Antibody Fv variants against Burkholderia HrpB1/HrpK

The target was the Burkholderia type III secretion protein HrpB1/HrpK: MMELLTELPADAPAMAQAIIEHIEANELDEAEALLARMHDVYPETREVHVFAVTIALVRGRPHEAWQIVNGLPDDRAPELKAICLKVLDDPSWHGYATAHEDSTDPYVRLAMRRLLERD

The starting Fv, numbered sequentially along each chain, was: VH: EVQLVESGGGLVQPGGSLRLSCAASGFTLSLSIVHWVRQAPGKGLEWVAYIRVKEGSTDYADSVKGRFTISADTSKNTAYLQMNSLRAEDTAVYYCARSFQYRWLFPFNGNIYWGQGTLVTVSS VL: DIQMTQSPSSLSASVGDRVTITCRASQDIGYLLAWYQQKPGKAPKLLIYSTDRLASGVPSRFSGSGSGTDFTLTISSLQPEDFATYYCQQEDFTPWTFGQGTKVEIK

Co-folded model of the target and the binder:
């Protein structure tokens, strides 16, 4: 997930930013439409799941969010899996988060520590 | 256009009360963490309070706990800071600022918005 | 709470100089570190977010680097309009915490 985000083609960062702005404005149909276009123009971005998961969570559809990521290999998007499980009240989220809170991947480490709220 | 506008500052006596407002446009507060940050004359930036608007969870700096209350009204897209039992050391410019609730999932998103501030002076 | 320590607290430099300001966090904050510029009487202006990403409209002479606990703001060739106070801010955890500021004065 993070390597793909940091390596998006030039036009893809602008599309990614616009998707987030639609989400922030609660324009979720527009966010989904632009996400689909980004995947069509830049097929490699189909490996990026954070937008689809976030849209599903904002819609109040955490089971749909989980379906997006639950079939991925164990080392793919562990932060997205953990947040989906937490929203679903699946107690495995906590063990999952503590297992990755010291990850060498800074994006995974941040996400897990944020889920744990380690103040 | 994204905008945060603070209002409600002014001159107040020690022990008095004020309510600050932070009106948002161009985004929905329901997906926001709203922060109040203050700056006393000639001093640095000091975090005061936040609210995670969707969950309603709040936290406060020790210097204001029990005296200040942060709240939000999503129907008006506005956050508030109720300041009671004001002291001279609360004199500052008060800024509201906003971060996206899921900011930590989106490292390329720098949409952290600040208002222009409202001055609160606590003096007899 | 996470403490942010900036260095130096002030500096004087000439137009064209390379200026470096450092920020240390009391614990690992990952990459969510922001830099702000503030001029007297104005709100803080975001310069850098996520350690090294320029905010919209910020000149390319500003750059950020670092990770974990140690972070740096660099101005590659100081301009007269860069006279200001600079703050680092951790954005990883709530509550937000800020460095004490670095005042940059033109010699």
């Amino acid at each position: 997930m993070m390597e793909l985000l940091t390596e998006l083609p030039a036009d893809a960062p602008a599309m990614a930013q616009a998707i987030i702005e639609h989400i922030e404005a609660n324009e979720l149909d527009e966010a989904e439409a632009l996400l689909a276009r980004m995947h069509d123009v830049y097929p490699e971005t189909r490996e990026v799941h954070v937008f689809a998961v976030t849209i599903a969570l904002v819609r109040g559809r955490p089971h749909e969010a989980w379906q997006i990521v639950n079939g991925l290999p164990d080392d793919r998007a562990p932060e997205l899996k953990a947040i989906c499980l937490k929203v679903l009240d699946d107690p495995s989220w906590h063990g999952y988060a503590t297992a990755h809170e010291d990850s060498t991947d800074p994006y995974v480490r941040l996400a897990m520590r944020r889920l744990l709220e380690r103040d | 256009e994204v905008q945060l506008v603070e209002s409600g500052g002014g001159l107040v006596q020690p022990g008095g009360s004020l309510r600050l407002s932070c009106a948002a446009s161009g985004f929905t507060l329901s997906l926001s963490i709203v922060h109040w940050v203050r700056q006393a004359p000639g001093k640095g930036l000091e975090w005061v309070a936040y609210i995670r608007v969707k969950e309603g969870s709040t936290d406060y700096a020790d210097s204001v706990k029990g005296r200040f209350t942060i709240s939000a009204d999503t129907s008006k897209n506005t956050a508030y800071l109720q300041m009671n039992s004001l002291r001279a050391e609360d004199t500052a410019v008060y800024y509201c600022a906003r971060s996206f609730q899921y900011r930590w999932l989106f490292p390329f998103n720098g949409n952290i918005y600040w208002g222009q501030g409202t001055l609160v002076t606590v003096s007899s | 709470d996470i403490q942010m320590t900036q260095s130096p607290s002030s500096l004087s430099a000439s137009v064209g100089d390379r200026v470096t300001i450092t920020c240390r966090a009391s614990q690992d904050i990952g990459y969510l570190l922001a830099w702000y510029q503030q001029k007297p009487g104005k709100a803080p202006k975001l310069l850098i977010y996520s350690t090294d990403r320029l905010a919209s409209g910020v000149p390319s002479r500003f750059s950020g680097s670092g990770s974990g606990t140690d972070f740096t703001l660099t101005i590659s060739s100081l301009q007269p309009e860069d006279f200001a106070t600079y703050y680092c801010q951790q954005e990883d955890f709530t509550p937000w915490t800020f460095g004490q500021g670095t005042k940059v004065e033109i010699k």

All structures and changes in binding described here were predicted by computer, and none was measured at the bench.

1. The first variant combined heavy-chain F100S and F108W with light-chain D28F and R53K. In CDR-H3, Phe100 lay against target Ile20, Ile23 and Glu24, and Phe108 against target Leu5, Ala16, Ile20 and Phe51. Light-chain Asp28 paired with target Arg109 and Arg113, while Arg53 grazed target Thr6. Relative to the starting design, the mutations made the predicted interaction weaker. Ser100 hydrogen-bonded to target Glu24 and Trp108 stayed on much the same patch, but neither new light-chain residue held a contact. Losing the Phe100 ring and the salt bridges probably both contributed.

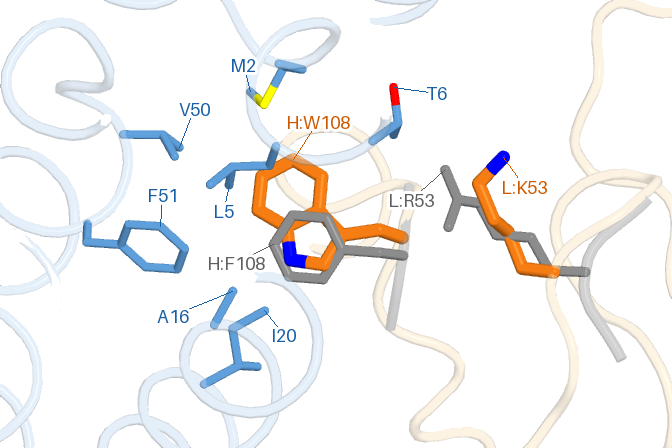
Heavy-chain F108W and light-chain R53K near target Leu5, Thr6, Ile20 and Phe51, with old side chains gray, new ones orange and target residues blue. The close-ups each come from a single predicted structure, whose polar contacts are dashed; some don't hold up in repeat predictions, and the text doesn't count them.

2. Heavy-chain F106L was paired with light-chain Y31F. Phe106, in CDR-H3, sat among target Ile20, Val50, Phe51 and Thr54, and Tyr31, in CDR-L1, covered target Pro106, Tyr107 and Leu110. For this variant, the interface was predicted to bind far worse. Phe31 kept the tyrosine's partners, whereas Leu106 reached only target Ile20. The likelier culprit was the leucine, which seemed too small to bridge the helical surface as the ring had.

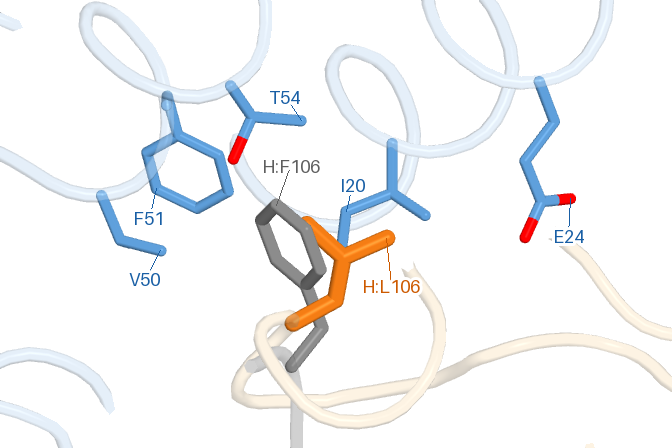
Heavy-chain F106L among target Ile20, Val50, Phe51 and Thr54.

3. Heavy-chain F100S and F106T replaced the rings lying on target Ile20 and Ile23 and across target Val50, Phe51 and Thr54. With both applied, predicted binding was reduced, so the starting Fv remained the working design. Ser100 only brushed target Glu24, and Thr106 target Met2. Contacts appeared elsewhere, including a hydrogen bond from light-chain Tyr49 to target Gln17, but apparently could not make up for putting small polar groups on a greasy surface.

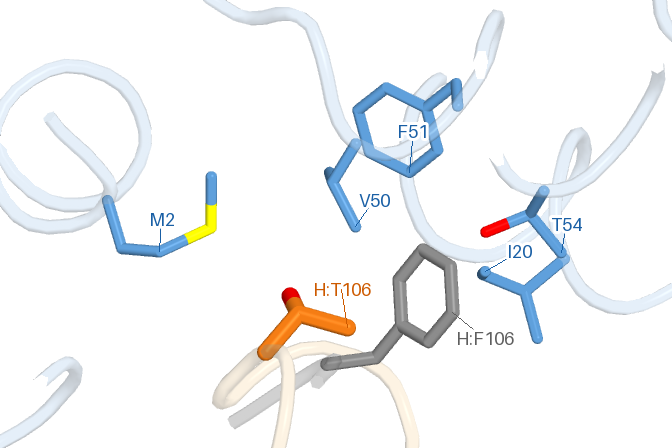
Heavy-chain F106T with target Met2, Ile20, Val50, Phe51 and Thr54.

4. Light-chain D92L and T94S altered CDR-L3, where Asp92 skimmed target Leu110 and Arg114, and Thr94 hardly reached that arginine. The pair strengthened the modelled interaction and entered the working design. Leu92 now rested on target Leu110 and Arg114, and Ser94 hydrogen-bonded to target Glu117, with backbone involvement. Leucine plausibly suited the neighboring leucine and the arginine's aliphatic stem, though either mutation could have supplied the gain.

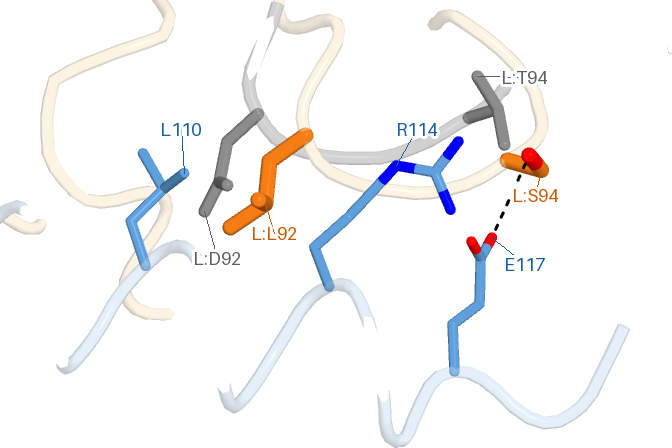
Light-chain D92L and T94S beside target Leu110, Arg114 and Glu117.

5. Next came heavy-chain R52W, F108Y and N109S. Arg52, in CDR-H2, formed a salt bridge with target Glu117, close to the like charge of target Arg114. Phe108 now lay on target Met2, Leu5 and Thr6, and Asn109 touched target Ile20 and hydrogen-bonded to Glu24. This variant was expected to bind worse and was set aside. Trp52 leaned on target Arg114 and Arg118, Tyr108 lost target Leu5, and Ser109 kept only target Ile20. Relieving the charge repulsion seemingly did not repay the lost salt bridge, hydrogen bond and packing.

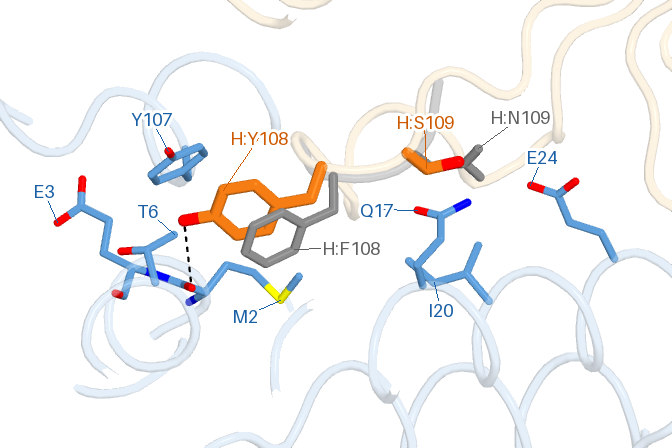
Heavy-chain F108Y and N109S near target Met2, Thr6, Ile20 and Glu24.

6. Heavy-chain T28A and N111T accompanied light-chain Y31F and L32A. Thr28, in CDR-H1, lightly touched target Glu24 to Asn26, and Asn111 hydrogen-bonded to that glutamate. Tyr31 and Leu32 shared target Leu110, with the tyrosine also on target Tyr107. With these in place, computed binding fell. Phe31 added target Pro106, and both alanines kept their predecessors' partners, but Thr111 merely grazed target Gln17. Its lost hydrogen bond was a plausible cost, as was a broken salt bridge between light-chain Asp28 and target Arg109.

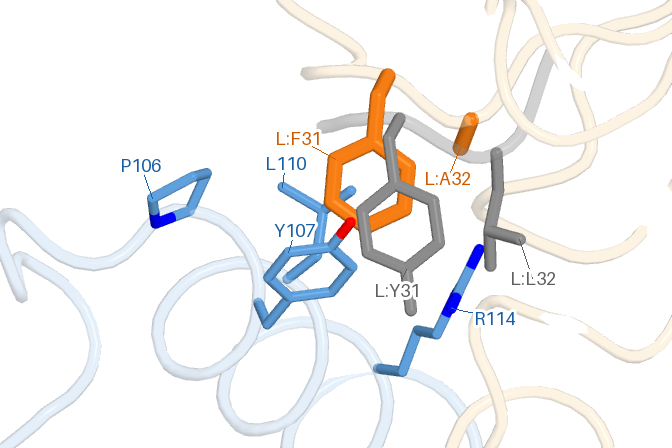
Light-chain Y31F and L32A against target Pro106, Tyr107 and Leu110.

7. This variant carried heavy-chain W104P and N109F with light-chain L92Y and S94T. Trp104, in CDR-H3, nestled among target Ile83, Ala111, Arg114 and Leu115, and Asn109 met target Ile20 and Glu24. Leu92 rested on target Leu110 and Arg114, and Ser94 bonded to target Glu117. Relative to the working design, the predicted interaction was much weaker. Pro104 retained only target Arg114, and Thr94 made no stable contact. Phe109 reached target Ile20 and Thr54, and Tyr92 added a backbone hydrogen bond to target Arg114, but emptying the tryptophan's hydrophobic site probably outweighed those additions.

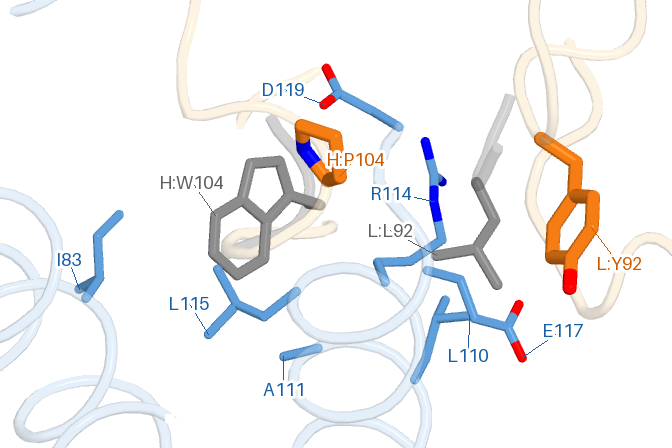
Light-chain L92Y and heavy-chain W104P with target Ile83, Leu110, Ala111, Arg114 and Leu115.

8. Heavy-chain R52E, W104Y and N111H changed, respectively, the salt bridge to target Glu117, the ring beside target Ala111 and Leu115, and a hydrogen bond to target Glu24. For this variant, modelled binding was far worse. The Fv could not be placed reliably, so no new contacts could explain the result. On chemical grounds, Glu52 might have repelled target Glu117, and the Tyr104 hydroxyl might have been awkward to bury.

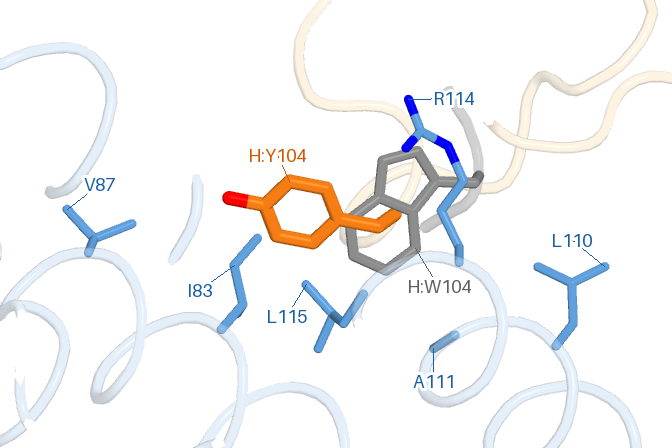
Heavy-chain W104Y, laid onto the working design's pose, near target Ile83, Ala111, Arg114 and Leu115.

9. Heavy-chain R52T, W104F and L105F came with light-chain D28Y. Trp104 occupied its site by target Ala111, and Leu105 touched target Val50. Arg52 paired with target Glu117, and Asp28 with target Arg109 and Arg113. With these mutations applied, expected binding dropped sharply, and the complex was too uncertain to interpret. Removing salt bridges from both chains while reshaping adjacent hydrophobic residues may have been too much, but no single mutation could be blamed.

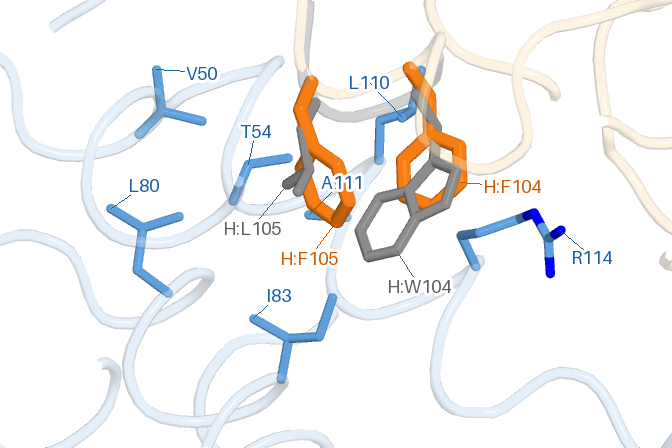
Heavy-chain L105F and W104F, superimposed on the working design's pose, with target Val50, Leu80, Ile83 and Ala111.

10. Heavy-chain N109K and light-chain Y31V replaced the asparagine at target Ile20 and Glu24 and the ring over target Tyr107 and Leu110. Against the working design, they made the predicted interaction far weaker. No trustworthy binding geometry emerged, leaving only conjecture: lysine may have put a charge too close to the hydrophobic patch, and valine may have been too short to replace the ring.

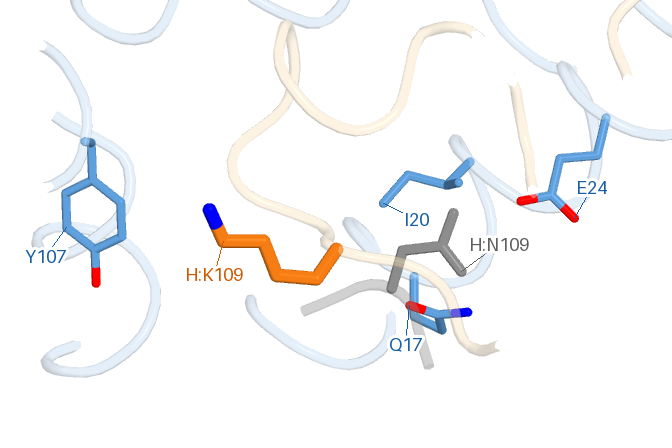
Heavy-chain N109K, placed on the working design's pose, near target Gln17, Ile20 and Glu24.

11. Heavy-chain T28V and N109L were combined with light-chain Y31F and F93Y. Thr28 skimmed target Glu24 to Asn26, and Asn109 still met target Ile20 and Glu24. Tyr31 covered target Tyr107 and Leu110, and Phe93 lay along target Arg113 and Glu117. This variant was predicted to bind better and became the working design. Val28 settled against target Ala25 and Asn26, with a main-chain hydrogen bond to target Glu24, and Leu109 contacted target Gln17 and Ile20. Phe31 added target Pro106, while Tyr93 kept target Glu117. Closer nonpolar packing probably helped, and the Asn109 hydrogen bond appeared dispensable in this combination.

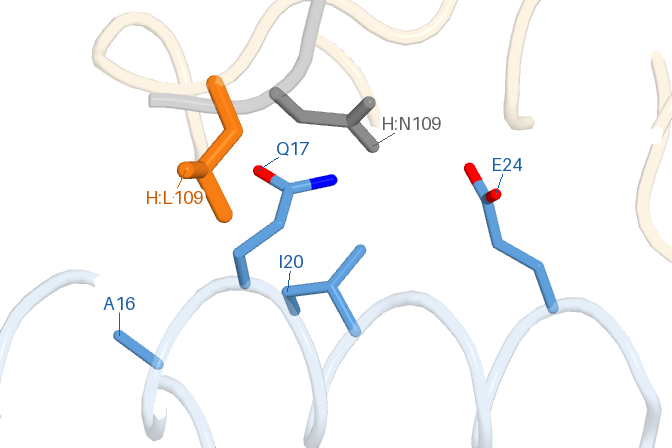
Heavy-chain N109L beside target Ala16, Gln17, Ile20 and Glu24.

12. Heavy-chain G26T, F100G and F106V were tried with light-chain F31L. Gly26 brushed target Ala25, Phe100 covered target Ile23, Glu24 and Thr54, and Phe106 bridged target Ile20 and the Val50 patch. Phe31 lay on target Pro106, Tyr107 and Leu110. With these applied, computed binding was greatly reduced. There was no dependable structure to inspect, but stripping out the rings was the likely cause, in line with earlier losses at heavy-chain positions 100 and 106.

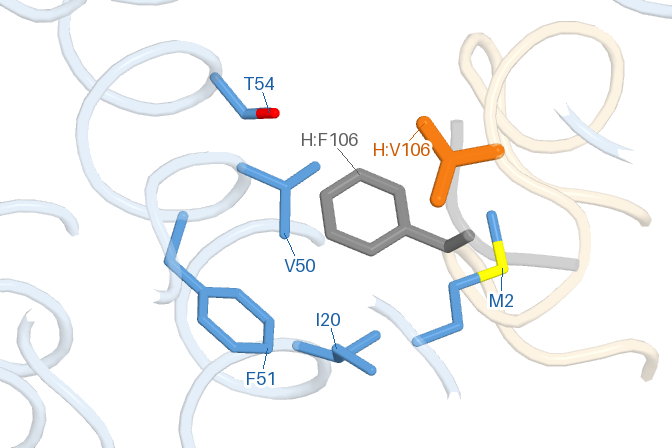
Heavy-chain F106V with target Ile20, Val50, Phe51 and Thr54.

13. Heavy-chain W104F was joined by light-chain G30I and L32A. Trp104 touched target Ile83, Ala111, Arg114 and Leu115; in CDR-L1, Gly30 had no consistent partner and Leu32 met target Leu110. Relative to the working design, the modelled interaction was stronger, and all three were kept. Phe104 held the tryptophan's site except for target Ile83, and Ala32 scarcely reached target Leu110. Ile30 gained target Pro106, Arg109 and Leu110, and light-chain Arg53 formed a hydrogen bond to target Tyr107. The isoleucine's new packing was an attractive explanation, although it was not tested alone.

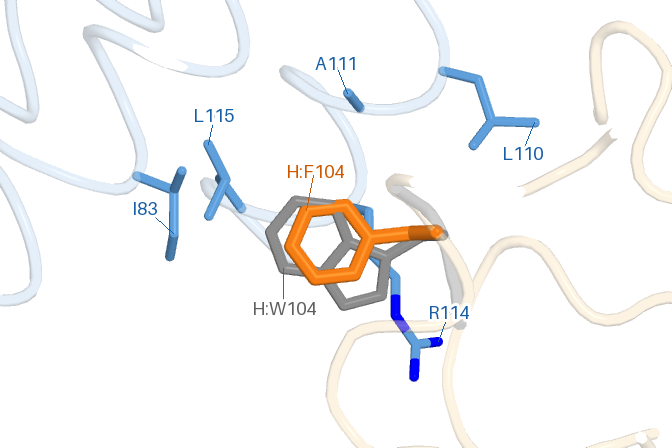
Heavy-chain W104F among target Ile83, Ala111, Arg114 and Leu115.

14. Heavy-chain F104L, N111K and Y113F all lay in CDR-H3. Phe104 sat on target Ala111, Arg114 and Leu115. Asn111 hydrogen-bonded to target Gln17 and Glu24, and Tyr113 to the same glutamate. For this variant, the interface was expected to bind far worse. Leu104 lost target Ala111, Lys111 found no lasting partner, and Phe113 only grazed target Glu24. The glutamate seemed to need well-placed hydrogen-bond donors more than another nearby positive charge, though the lost ring may also have mattered.

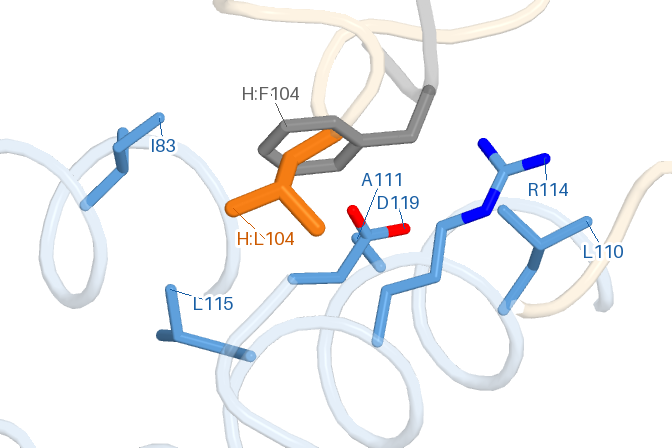
Heavy-chain F104L near target Ala111, Arg114 and Leu115.

15. Heavy-chain F104P and L109F came with light-chain F31I and Y93F. Phe104 filled the site at target Ala111 and Leu115, and Leu109 touched target Gln17 and Ile20. Phe31 covered target Pro106, Tyr107 and Leu110, and Tyr93 met target Arg113 and Glu117. With these applied, predicted binding was reduced, and the working design stood. Pro104 contacted only target Arg114, gaining a backbone hydrogen bond there, and Ile31 lost target Leu110. Phe109 spread over target Ile20, Ile23, Glu24 and Thr54, and Phe93 added target Arg114, but this apparently did not replace the rings removed.

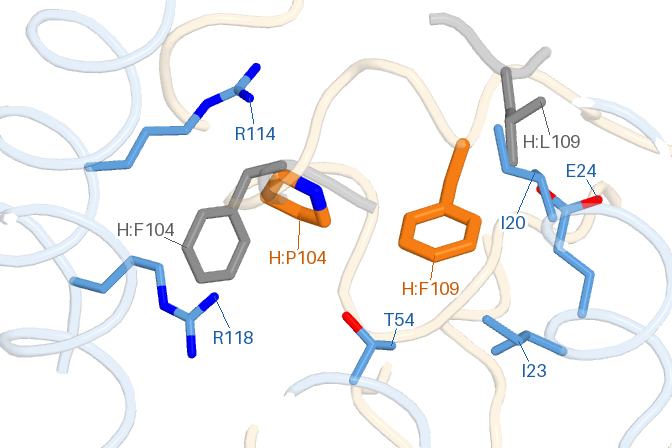
Heavy-chain L109F and F104P with target Ile20, Ile23, Glu24, Thr54 and Arg114, the old binder laid onto the new pose.

The best design was variant 13, with a confidently modelled interface and far better predicted binding than the start. It carried heavy-chain T28V, W104F and N109L and light-chain G30I, Y31F, L32A, D92L, F93Y and T94S.

Its sequence was: VH: EVQLVESGGGLVQPGGSLRLSCAASGFVLSLSIVHWVRQAPGKGLEWVAYIRVKEGSTDYADSVKGRFTISADTSKNTAYLQMNSLRAEDTAVYYCARSFQYRFLFPFLGNIYWGQGTLVTVSS VL: DIQMTQSPSSLSASVGDRVTITCRASQDIIFALAWYQQKPGKAPKLLIYSTDRLASGVPSRFSGSGSGTDFTLTISSLQPEDFATYYCQQELYSPWTFGQGTKVEIK

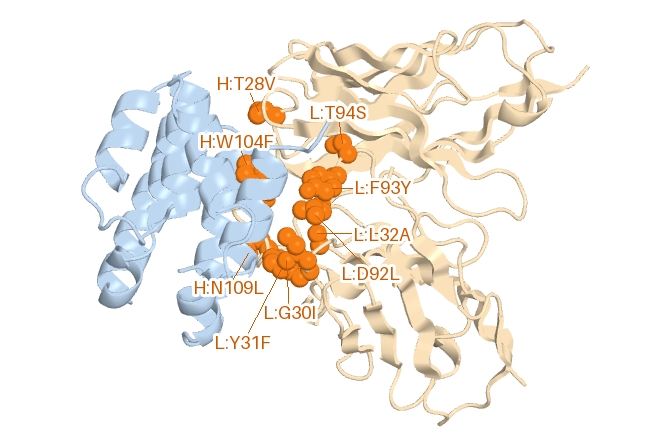
The whole final complex, with the target pale blue, the Fv pale orange and side chains that differ from the start as orange spheres.

Overall, the predictions favored an aromatic CDR-H3 laid across the target's helices. Heavy-chain Phe100, Phe106 and Phe108 covered the surface formed by target Leu5, Ile20, Ile23, Val50, Phe51 and Thr54, with leucine fitting at heavy-chain 109. Phenylalanine or tryptophan at heavy-chain 104 suited target Ala111 and Leu115. On the light chain, the preference was for a ring at 31 and aliphatic side chains at 30 and 92, surrounding target Leu110.

The favored polar contacts ran from heavy-chain Arg98, Asn111 and Tyr113 to target Glu24, from heavy-chain Arg52 and light-chain Ser94 to target Glu117, and from light-chain Asp28 to target Arg113. The predictions argued against nonaromatic residues at heavy-chain 100, 104 and 106 or light-chain 31, against lysine at heavy-chain 109 or 111, and against giving up those polar partners. Because mutations always came in groups, each preference remained an inference from combinations.